How can a binder hold a surface where greasy patches and aromatic rings sit among charges of both signs? Oily side chains can cover the first, but each charge or exposed backbone group left without a partner may cost binding. The target here is an OsmC-like protein from Bacteria, and the binder is a nanobody, which reaches it mainly through three loops, CDR1 to CDR3.

Structures and outcomes alike are computed, not measured: a model predicts each interface and judges how binding changes. Whether any of these designs really binds is unknown.

Target sequence: MPAIFGEVVSSVADIVSVMKKHGDAVRGTYRARYHFDTESSGYYTTPILERPASMQANEPGVVYPWEQIFTAAAVCAGSDYPMLAAHEGIDLQSIDFVVEGVFDPRGEFDEMDGLEAPVDARHCFLSLHLCATLRSSASLVALEKLHERAIAYNMVLGALRGIPMTSELVVSLGMKDGSTLRDPSPLDRPWTRRASLPQM

Starting nanobody sequence: EVQLVESGGGVVQPGGSLRLSCVASRIISSLNIMAWYRQTPGNQRDWLATILQAGATDYADSVKGRFTVSRDNAKNTVYLQMNSLRPEDTALYYCRDLFTMYWGQGTLVTVSS

Predicted structure:
Amino acid sequence: MPAIFGEVVSSVADIVSVMKKHGDAVRGTYRARYHFDTESSGYYTTPILERPASMQANEPGVVYPWEQIFTAAAVCAGSDYPMLAAHEGIDLQSIDFVVEGVFDPRGEFDEMDGLEAPVDARHCFLSLHLCATLRSSASLVALEKLHERAIAYNMVLGALRGIPMTSELVVSLGMKDGSTLRDPSPLDRPWTRRASLPQM
Amino acid sequence: EVQLVESGGGVVQPGGSLRLSCVASRIISSLNIMAWYRQTPGNQRDWLATILQAGATDYADSVKGRFTVSRDNAKNTVYLQMNSLRPEDTALYYCRDLFTMYWGQGTLVTVSS
């Protein structure tokens, strides 16, 4: 056998062996984060690296395909918040927008070497969670409306609607004018709201 | 560009210890299944240990009890603590991301008196 072919086969067998032994413990996550604030031009990260929001086509190294998908979702949907906030006159000081997917790789290797994947471990992510953390002096009602609008109309999130999605809005207190306060009191708590999105 | 970088190899006397590191320099936030291998000249790479994102571990019989694999997800780093080293542990040590099939460049461990 060619060395490349034999090497690939060996790797699959190793993966399946681990999955059979550990079951649900093989589940993991992929995530991407978009950040924007009034002092920067925005950027996105995965846990490994931080980049400008624009992607450079000639960047060395290969970006893993799931990272590319989640980066597209995070940057596209996340960047809608400052645009919509400007249109609505909302004082948006910063946003962190995180897309996190839970996966089970057994679905891709189902029936190989006797592996039995769980029923919900198909060829897609088990779930996506979308978390927007906003710093703003705007009302919670205005920020909820901003969040719902940004998520409901985003084309990349629309393309992923086959995956069960939930969203979370976290609102941190913003400094009104920035002149006197650095941090809120330890007793100040971010407001949060979670929702499930319609699956399509 | 190298996606995984091993370090920490060197020369050590029998019975000594070394700690190897494998740092993911790019791309995959959830290096789900990571493994350590070693290779001597003219031989296939031998599996040594596996660690899952959630922390579960497995070891080859030849190193069980002497080697410990661990990870620091905040640093995207996997470690191999090697204790009670023997001359037969002399090899080039590799880490691998089994899910994405990436290999590191390897780090040399020499155990000699």

Numbering simply counts along each chain, not by an antibody scheme. The site combines target helices (including Asp14, Ile15, Val18 and Lys21), strand residues such as Thr29 and Phe103, and a loop running from Glu59 to Tyr64. "The parent sequence" always means the best design so far, and a variant replaces it only if its predicted binding is better.

Is the Gln53 to Lys variant predicted to be a weaker or stronger partner for the target?

Result: Weaker, it appears, so the starting design remains the parent sequence. Gln53, in CDR2, rests against the target's Gly28, and its side chain hydrogen-bonds to the backbone of Thr29. With Lys, the model finds no placement it trusts. Perhaps the added positive charge is unwelcome near the target's Arg27.

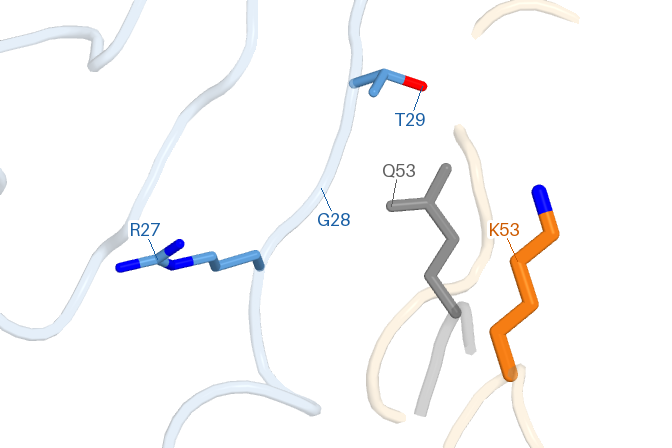
Gln53 to Lys beside the target's Arg27, Gly28 and Thr29, with the old side chain gray, the new one orange and the target's residues blue. In every panel, a dashed line is a polar contact in that particular model; the discussion ignores those that don't recur across predictions.

Sort Tyr102 to Asp into one of three predicted bins: stronger binder, weaker binder, or no change.

Result: Stronger binder, and the mutation is carried forward. Yet neither Tyr102 nor Asp102, in CDR3, holds a steady contact with the target. Elsewhere, the binder's Ile33 gains the target's Ile15, while Arg26 loses Leu49 and Ile27 loses Val62. These contacts don't explain the gain.

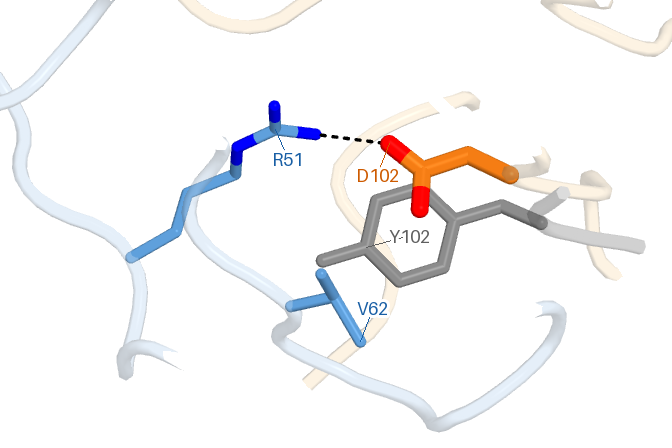
Tyr102 to Asp, with the target's Arg51 and Val62.

Is the variant with Ser29 to Thr and Leu98 to Glu a predicted improvement over the running best?

Result: No, it's a large step backward in the prediction, and the parent sequence stands. Leu98, in CDR3, nestles against the target's Asp14 and Ile15; Ser29, in CDR1, only grazes Tyr30. The variant has no reliable predicted pose. A likely factor is Glu98, which would bring a negative charge toward Asp14, but the two mutations aren't separated.

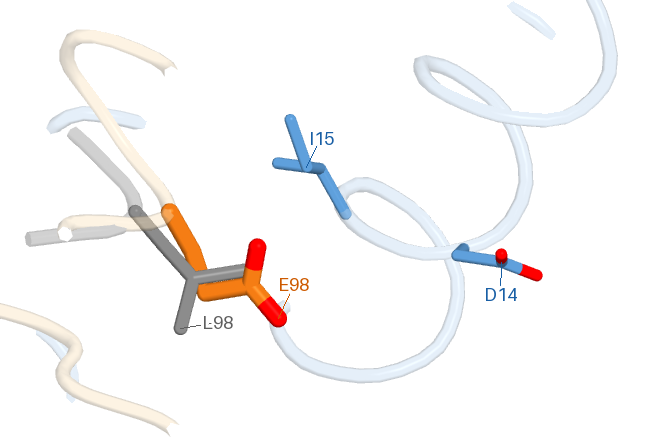
Leu98 to Glu, with the target's Asp14 and Ile15.

True or false: Met101 to Gly together with Asp102 to Tyr strengthens predicted binding.

Result: False; predicted binding gets weaker, and neither mutation is kept. Both sit in CDR3. Met101 loses its side chain and its contact with the target's Ser11, though Gly101's backbone bonds to Ser10. Tyr102 now reaches Val8. The binder shifts, and Asn32 loses both its hydrogen bond to Val26's backbone and its contact with Phe103. Those losses may outweigh the gains.

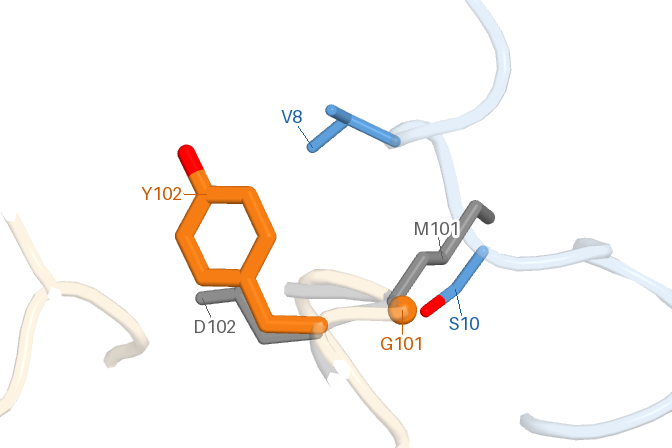
Met101 to Gly and Asp102 to Tyr near the target's Val8 and Ser10, with the old binder laid onto the new pose.

Is the variant with Asn32 to Tyr and Ala56 to Asn predicted to be a weaker or stronger partner?

Result: Stronger, it appears, and both mutations join the parent sequence. In CDR1, Tyr32 keeps the side-chain hydrogen bond to Val26's backbone and the contact with Phe103, then adds Tyr64, Trp66 and Pro105. Its own backbone also bonds to Tyr64. In CDR2, residue 56 makes only light contact before and after. The aromatic ring probably suits this greasy pocket, though the credit is formally shared.

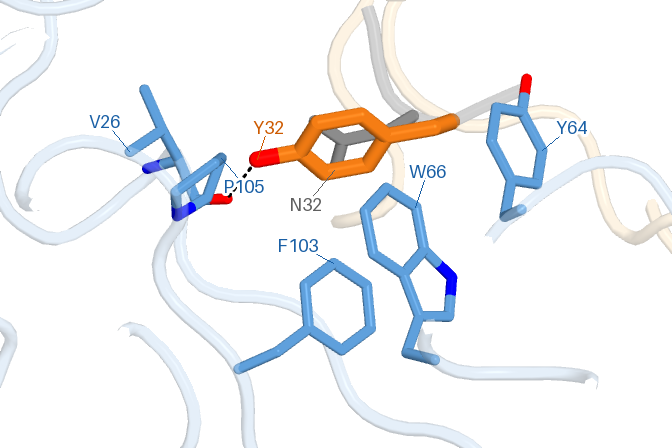
Asn32 to Tyr among the target's Val26, Tyr64, Trp66, Phe103 and Pro105, with the old binder laid onto the new pose.

Sort Ile28 to Phe plus Asp58 to Val into one of three predicted bins: stronger binder, weaker binder, or no change.

Result: Weaker binder, by a large margin; the parent sequence is unchanged. Ile28, in CDR1, touches the target's Leu49 and Val62 and shares a backbone hydrogen bond with Gly61. Asp58, in CDR2, forms a salt bridge with Lys21. The variant yields no dependable pose. Uncharged Val cannot form that salt bridge, which may contribute, but Phe28's share is unknown.

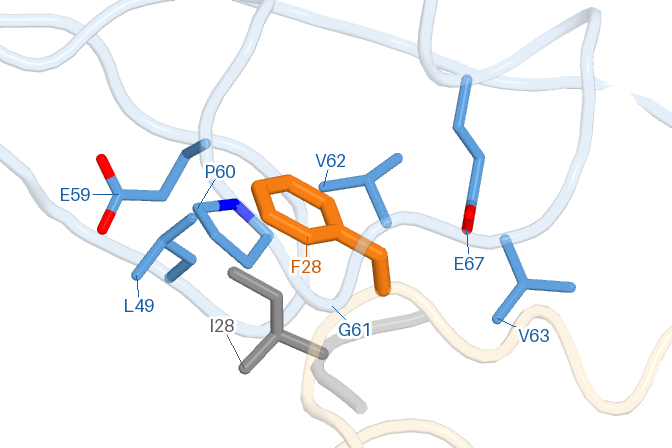
Ile28 to Phe near the target's Leu49, Glu59, Pro60, Gly61, Val62, Val63 and Glu67, with the variant laid onto the earlier design's pose.

Is the variant with Leu31 to Gln and Phe99 to Asp a predicted improvement over the running best?

Result: No, the prediction is far worse, and the parent sequence stays. In CDR3, Phe99 sits among the target's Tyr64, Trp66, Pro105 and Phe109; Asp99 keeps only the first two. Leu31, in CDR1, touches Tyr64 lightly, and Gln31 has no steady contact. A charged side chain likely fits this oily, aromatic pocket poorly, though both mutations may matter.

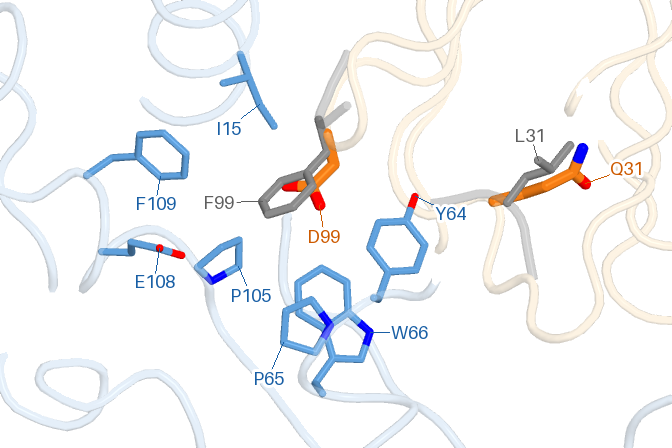
Leu31 to Gln and Phe99 to Asp, with the target's Ile15, Tyr64, Pro65, Trp66, Pro105, Glu108 and Phe109.

True or false: Thr100 to Arg together with Asp102 to Tyr strengthens predicted binding.

Result: True, predicted binding improves, and both mutations carry forward, which returns position 102 to its starting Tyr. In CDR3, Thr100 touches only the target's Tyr64. Arg100 also covers Gly61 and Val62, and its side chain bonds to their backbones and to Tyr64. Residue 102 still lacks a steady contact. The pose shifts too: Ser30 now bonds to Glu67, and Arg96 rests against Asp14. Arg's length and hydrogen-bonding capacity plausibly help, but the changes came together.

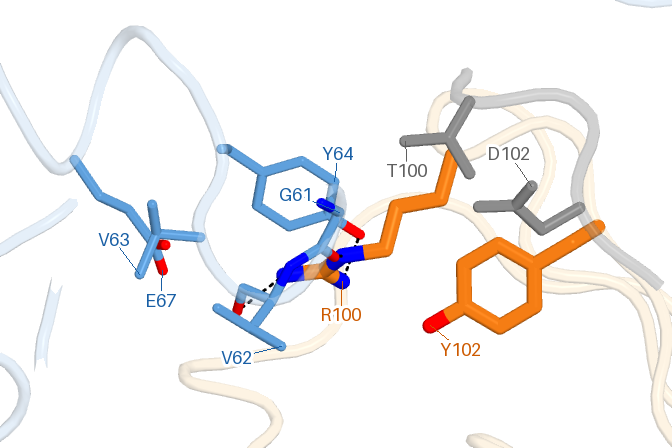
Thr100 to Arg and Asp102 to Tyr, with the target's Gly61, Val62, Val63, Tyr64 and Glu67.

Is the variant with Tyr32 to Asn and Arg100 to Gly predicted to be a weaker or stronger partner?

Result: Weaker, it appears, and by a lot, so Tyr32 and Arg100 stay. Asn32 keeps Val26's backbone and Phe103 but gives up Tyr64, Trp66 and Pro105. Gly100 merely brushes Tyr64, losing all of Arg's hydrogen bonds. Two contact-rich side chains shrink at once, which probably explains the drop without dividing it between them.

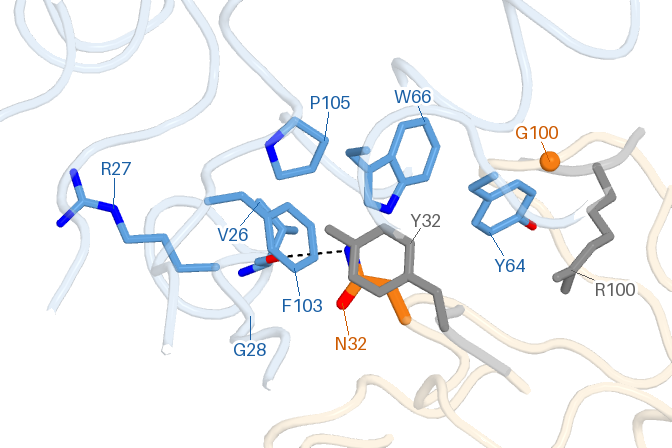
Tyr32 to Asn and Arg100 to Gly, with the target's Val26, Arg27, Gly28, Tyr64, Trp66, Phe103 and Pro105.

Sort Arg96 to Thr into one of three predicted bins: stronger binder, weaker binder, or no change.

Result: Weaker binder, with a large predicted loss; the parent sequence keeps Arg96. This CDR3 residue forms a salt bridge with the target's Asp14 and a hydrogen bond to Ser11. Thr96 has no steady contact, the pose shifts, and Met101 lets go of Ser11. Thr is shorter and uncharged, so the lost salt bridge is a likely cause.

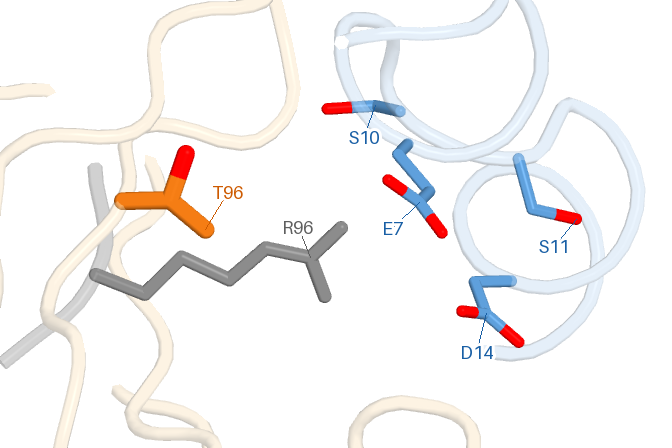
Arg96 to Thr, with the target's Glu7, Ser10, Ser11 and Asp14.

Is the variant with Thr57 to Ser and Asp97 to Glu a predicted improvement over the running best?

Result: No, it's a large predicted step backward, and neither mutation is kept. Residue 57, in CDR2, skims the target's His22 either way. In CDR3, Asp97 hydrogen-bonds to Tyr64, whereas Glu97 only grazes it. The charge is the same, so Glu's extra length may be the trouble. The pose also moves, costing Ser30 its bond to Glu67, so the cause isn't isolated.

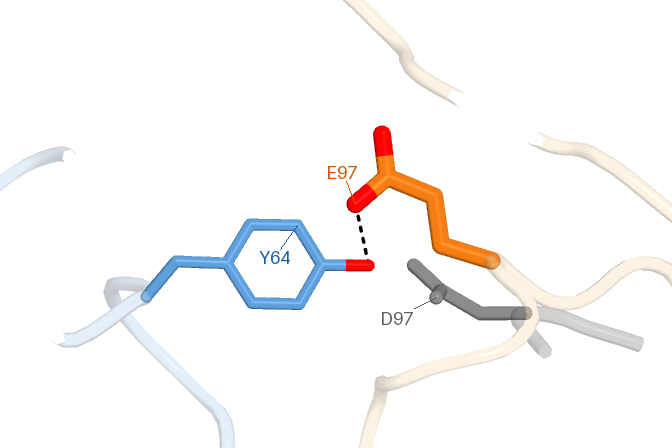
Asp97 to Glu beside the target's Tyr64.

True or false: Ser30 to Arg strengthens predicted binding.

Result: False; predicted binding gets weaker, and Ser30 remains. In CDR1, Ser30 hydrogen-bonds to the target's Glu67. Arg30 bonds to Thr29 instead and lies close to the target's Arg31. Repulsion between those two positive charges is a plausible reason.

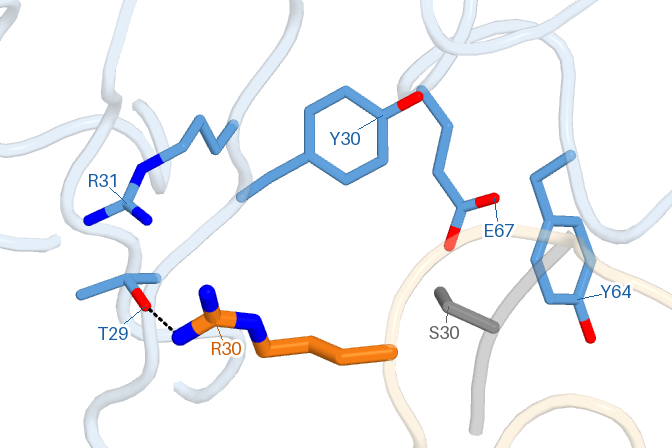
Ser30 to Arg, with the target's Thr29, Tyr30, Arg31, Tyr64 and Glu67.

Is the Arg100 to Phe variant predicted to be a weaker or stronger partner?

Result: Weaker, it appears, by a wide margin; Arg100 is retained. Phe100 still covers the target's Val62 and Tyr64 but loses Gly61 and every hydrogen bond Arg100 makes. Because this is a single mutation, it suggests that greasy contact alone cannot replace Arg's polar bonds here.

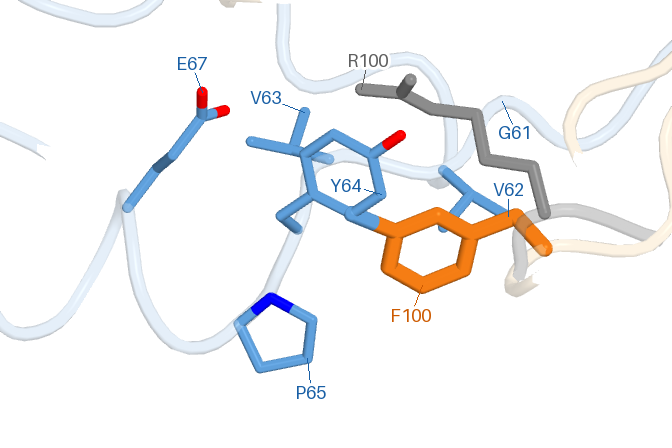
Arg100 to Phe, with the target's Gly61, Val62, Val63, Tyr64, Pro65 and Glu67.

Sort Ser29 to Gln plus Met101 to Phe into one of three predicted bins: stronger binder, weaker binder, or no change.

Result: Weaker binder, and far weaker in the prediction; the parent sequence holds. Phe101 touches more of the target than Met101 does, adding Val8 and Asn58 to Ser11, and Gln29 gains Tyr30. Meanwhile Tyr32 loses its contacts with Tyr64, and Ile27 loses Val62. The local gains don't explain the result; the losses elsewhere may.

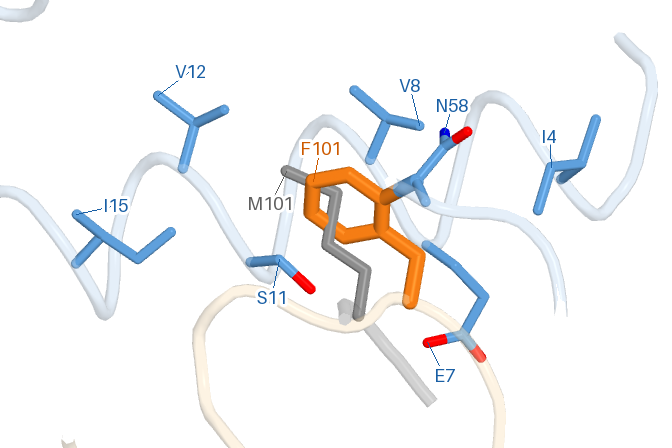
Met101 to Phe, with the target's Ile4, Glu7, Val8, Ser11, Val12, Ile15 and Asn58.

Is the variant with Leu31 to Met and Arg96 to Leu a predicted improvement over the running best?

Result: No, the predicted loss is large, and the parent sequence is kept. Leu96 swaps the Asp14 salt bridge and the Ser11 hydrogen bond for contact with the target's Val9 and Ser10. Residue 31 touches Tyr64 lightly in both versions. An oily side chain cannot pair with Asp14's charge, a likely part of the loss.

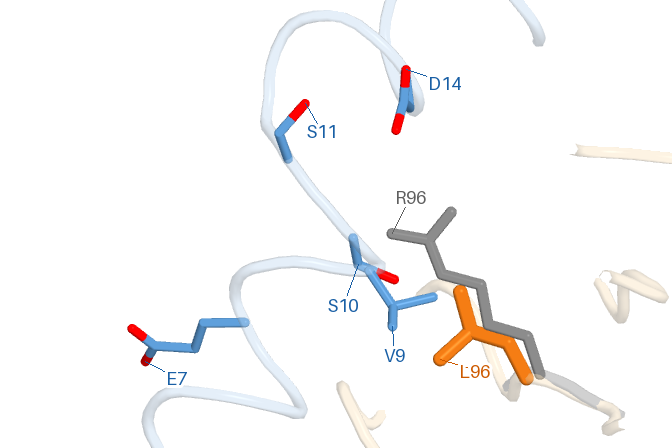
Arg96 to Leu, with the target's Glu7, Val9, Ser10, Ser11 and Asp14.

True or false: Arg96 to Leu together with Asp97 to Gly strengthens predicted binding.

Result: False; predicted binding gets much weaker, and the parent sequence is untouched. Leu96 reaches Val9 but again gives up Asp14 and Ser11. Gly97, with no side chain to offer, loses the hydrogen bond to Tyr64. Two polar anchors vanish together, so their shares can't be told apart.

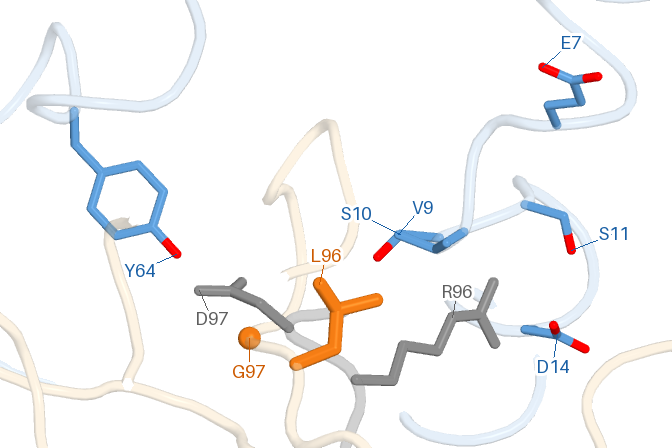
Arg96 to Leu and Asp97 to Gly, with the target's Glu7, Val9, Ser10, Ser11, Asp14 and Tyr64.

Is the variant with Ser30 to Gly and Gln53 to Asn predicted to be a weaker or stronger partner?

Result: Weaker, it appears, and again by a lot; neither mutation is adopted. Gly30 cannot make Ser30's side-chain bond to the target's Glu67. Asn53, one carbon shorter than Gln, only skims Thr29 instead of bonding to its backbone. Either loss, or both, could be responsible.

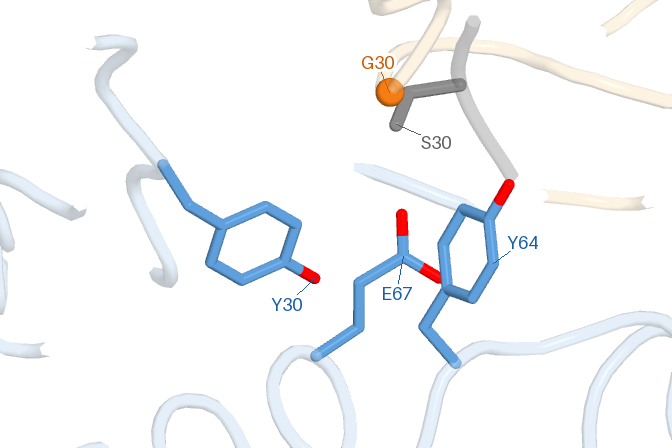
Ser30 to Gly, with the target's Tyr30, Tyr64 and Glu67.

The overall best is therefore the starting design with Asn32 to Tyr, Ala56 to Asn and Thr100 to Arg. It is predicted to bind far more strongly than the start.

Final nanobody sequence: EVQLVESGGGVVQPGGSLRLSCVASRIISSLYIMAWYRQTPGNQRDWLATILQAGNTDYADSVKGRFTVSRDNAKNTVYLQMNSLRPEDTALYYCRDLFRMYWGQGTLVTVSS

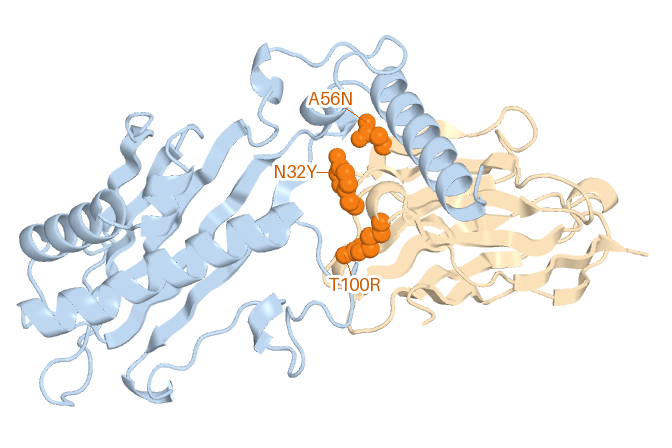
The whole final complex, with the target pale blue, the binder pale orange, and the side chains that differ from the start shown as orange spheres.

What does this target want from a binder? The predictions favor a greasy core ringed by well-placed polar anchors. The clearest anchors are in CDR3. Position 96 favors Arg, which pairs with the target's Asp14: Thr alone loses badly, and Leu loses in both combinations tried. Position 100 also favors Arg, bonded to the Gly61 to Tyr64 stretch, since Phe alone does much worse.

In CDR1, Tyr32 appears to suit the pocket around Tyr64, Trp66, Phe103 and Pro105, though it was only ever changed alongside another residue. Position 30 favors small, polar Ser facing Glu67; Arg alone is worse. In CDR2, Gln53 looks well sized for Thr29's backbone, with Lys alone worse and Asn worse in a pair.

Other lessons are more tentative, because the mutations came in pairs. Leu98 and Phe99 seem to belong to the greasy core, where acidic replacements are best avoided. Asp58, facing Lys21, and Asp97, facing Tyr64, look worth keeping, as do Ile28 and Met101. Position 102 stays unsettled: Asp helps in one background, yet Tyr returns in the best design. Above all, the predictions warn against trading a bonded polar side chain for mere surface contact.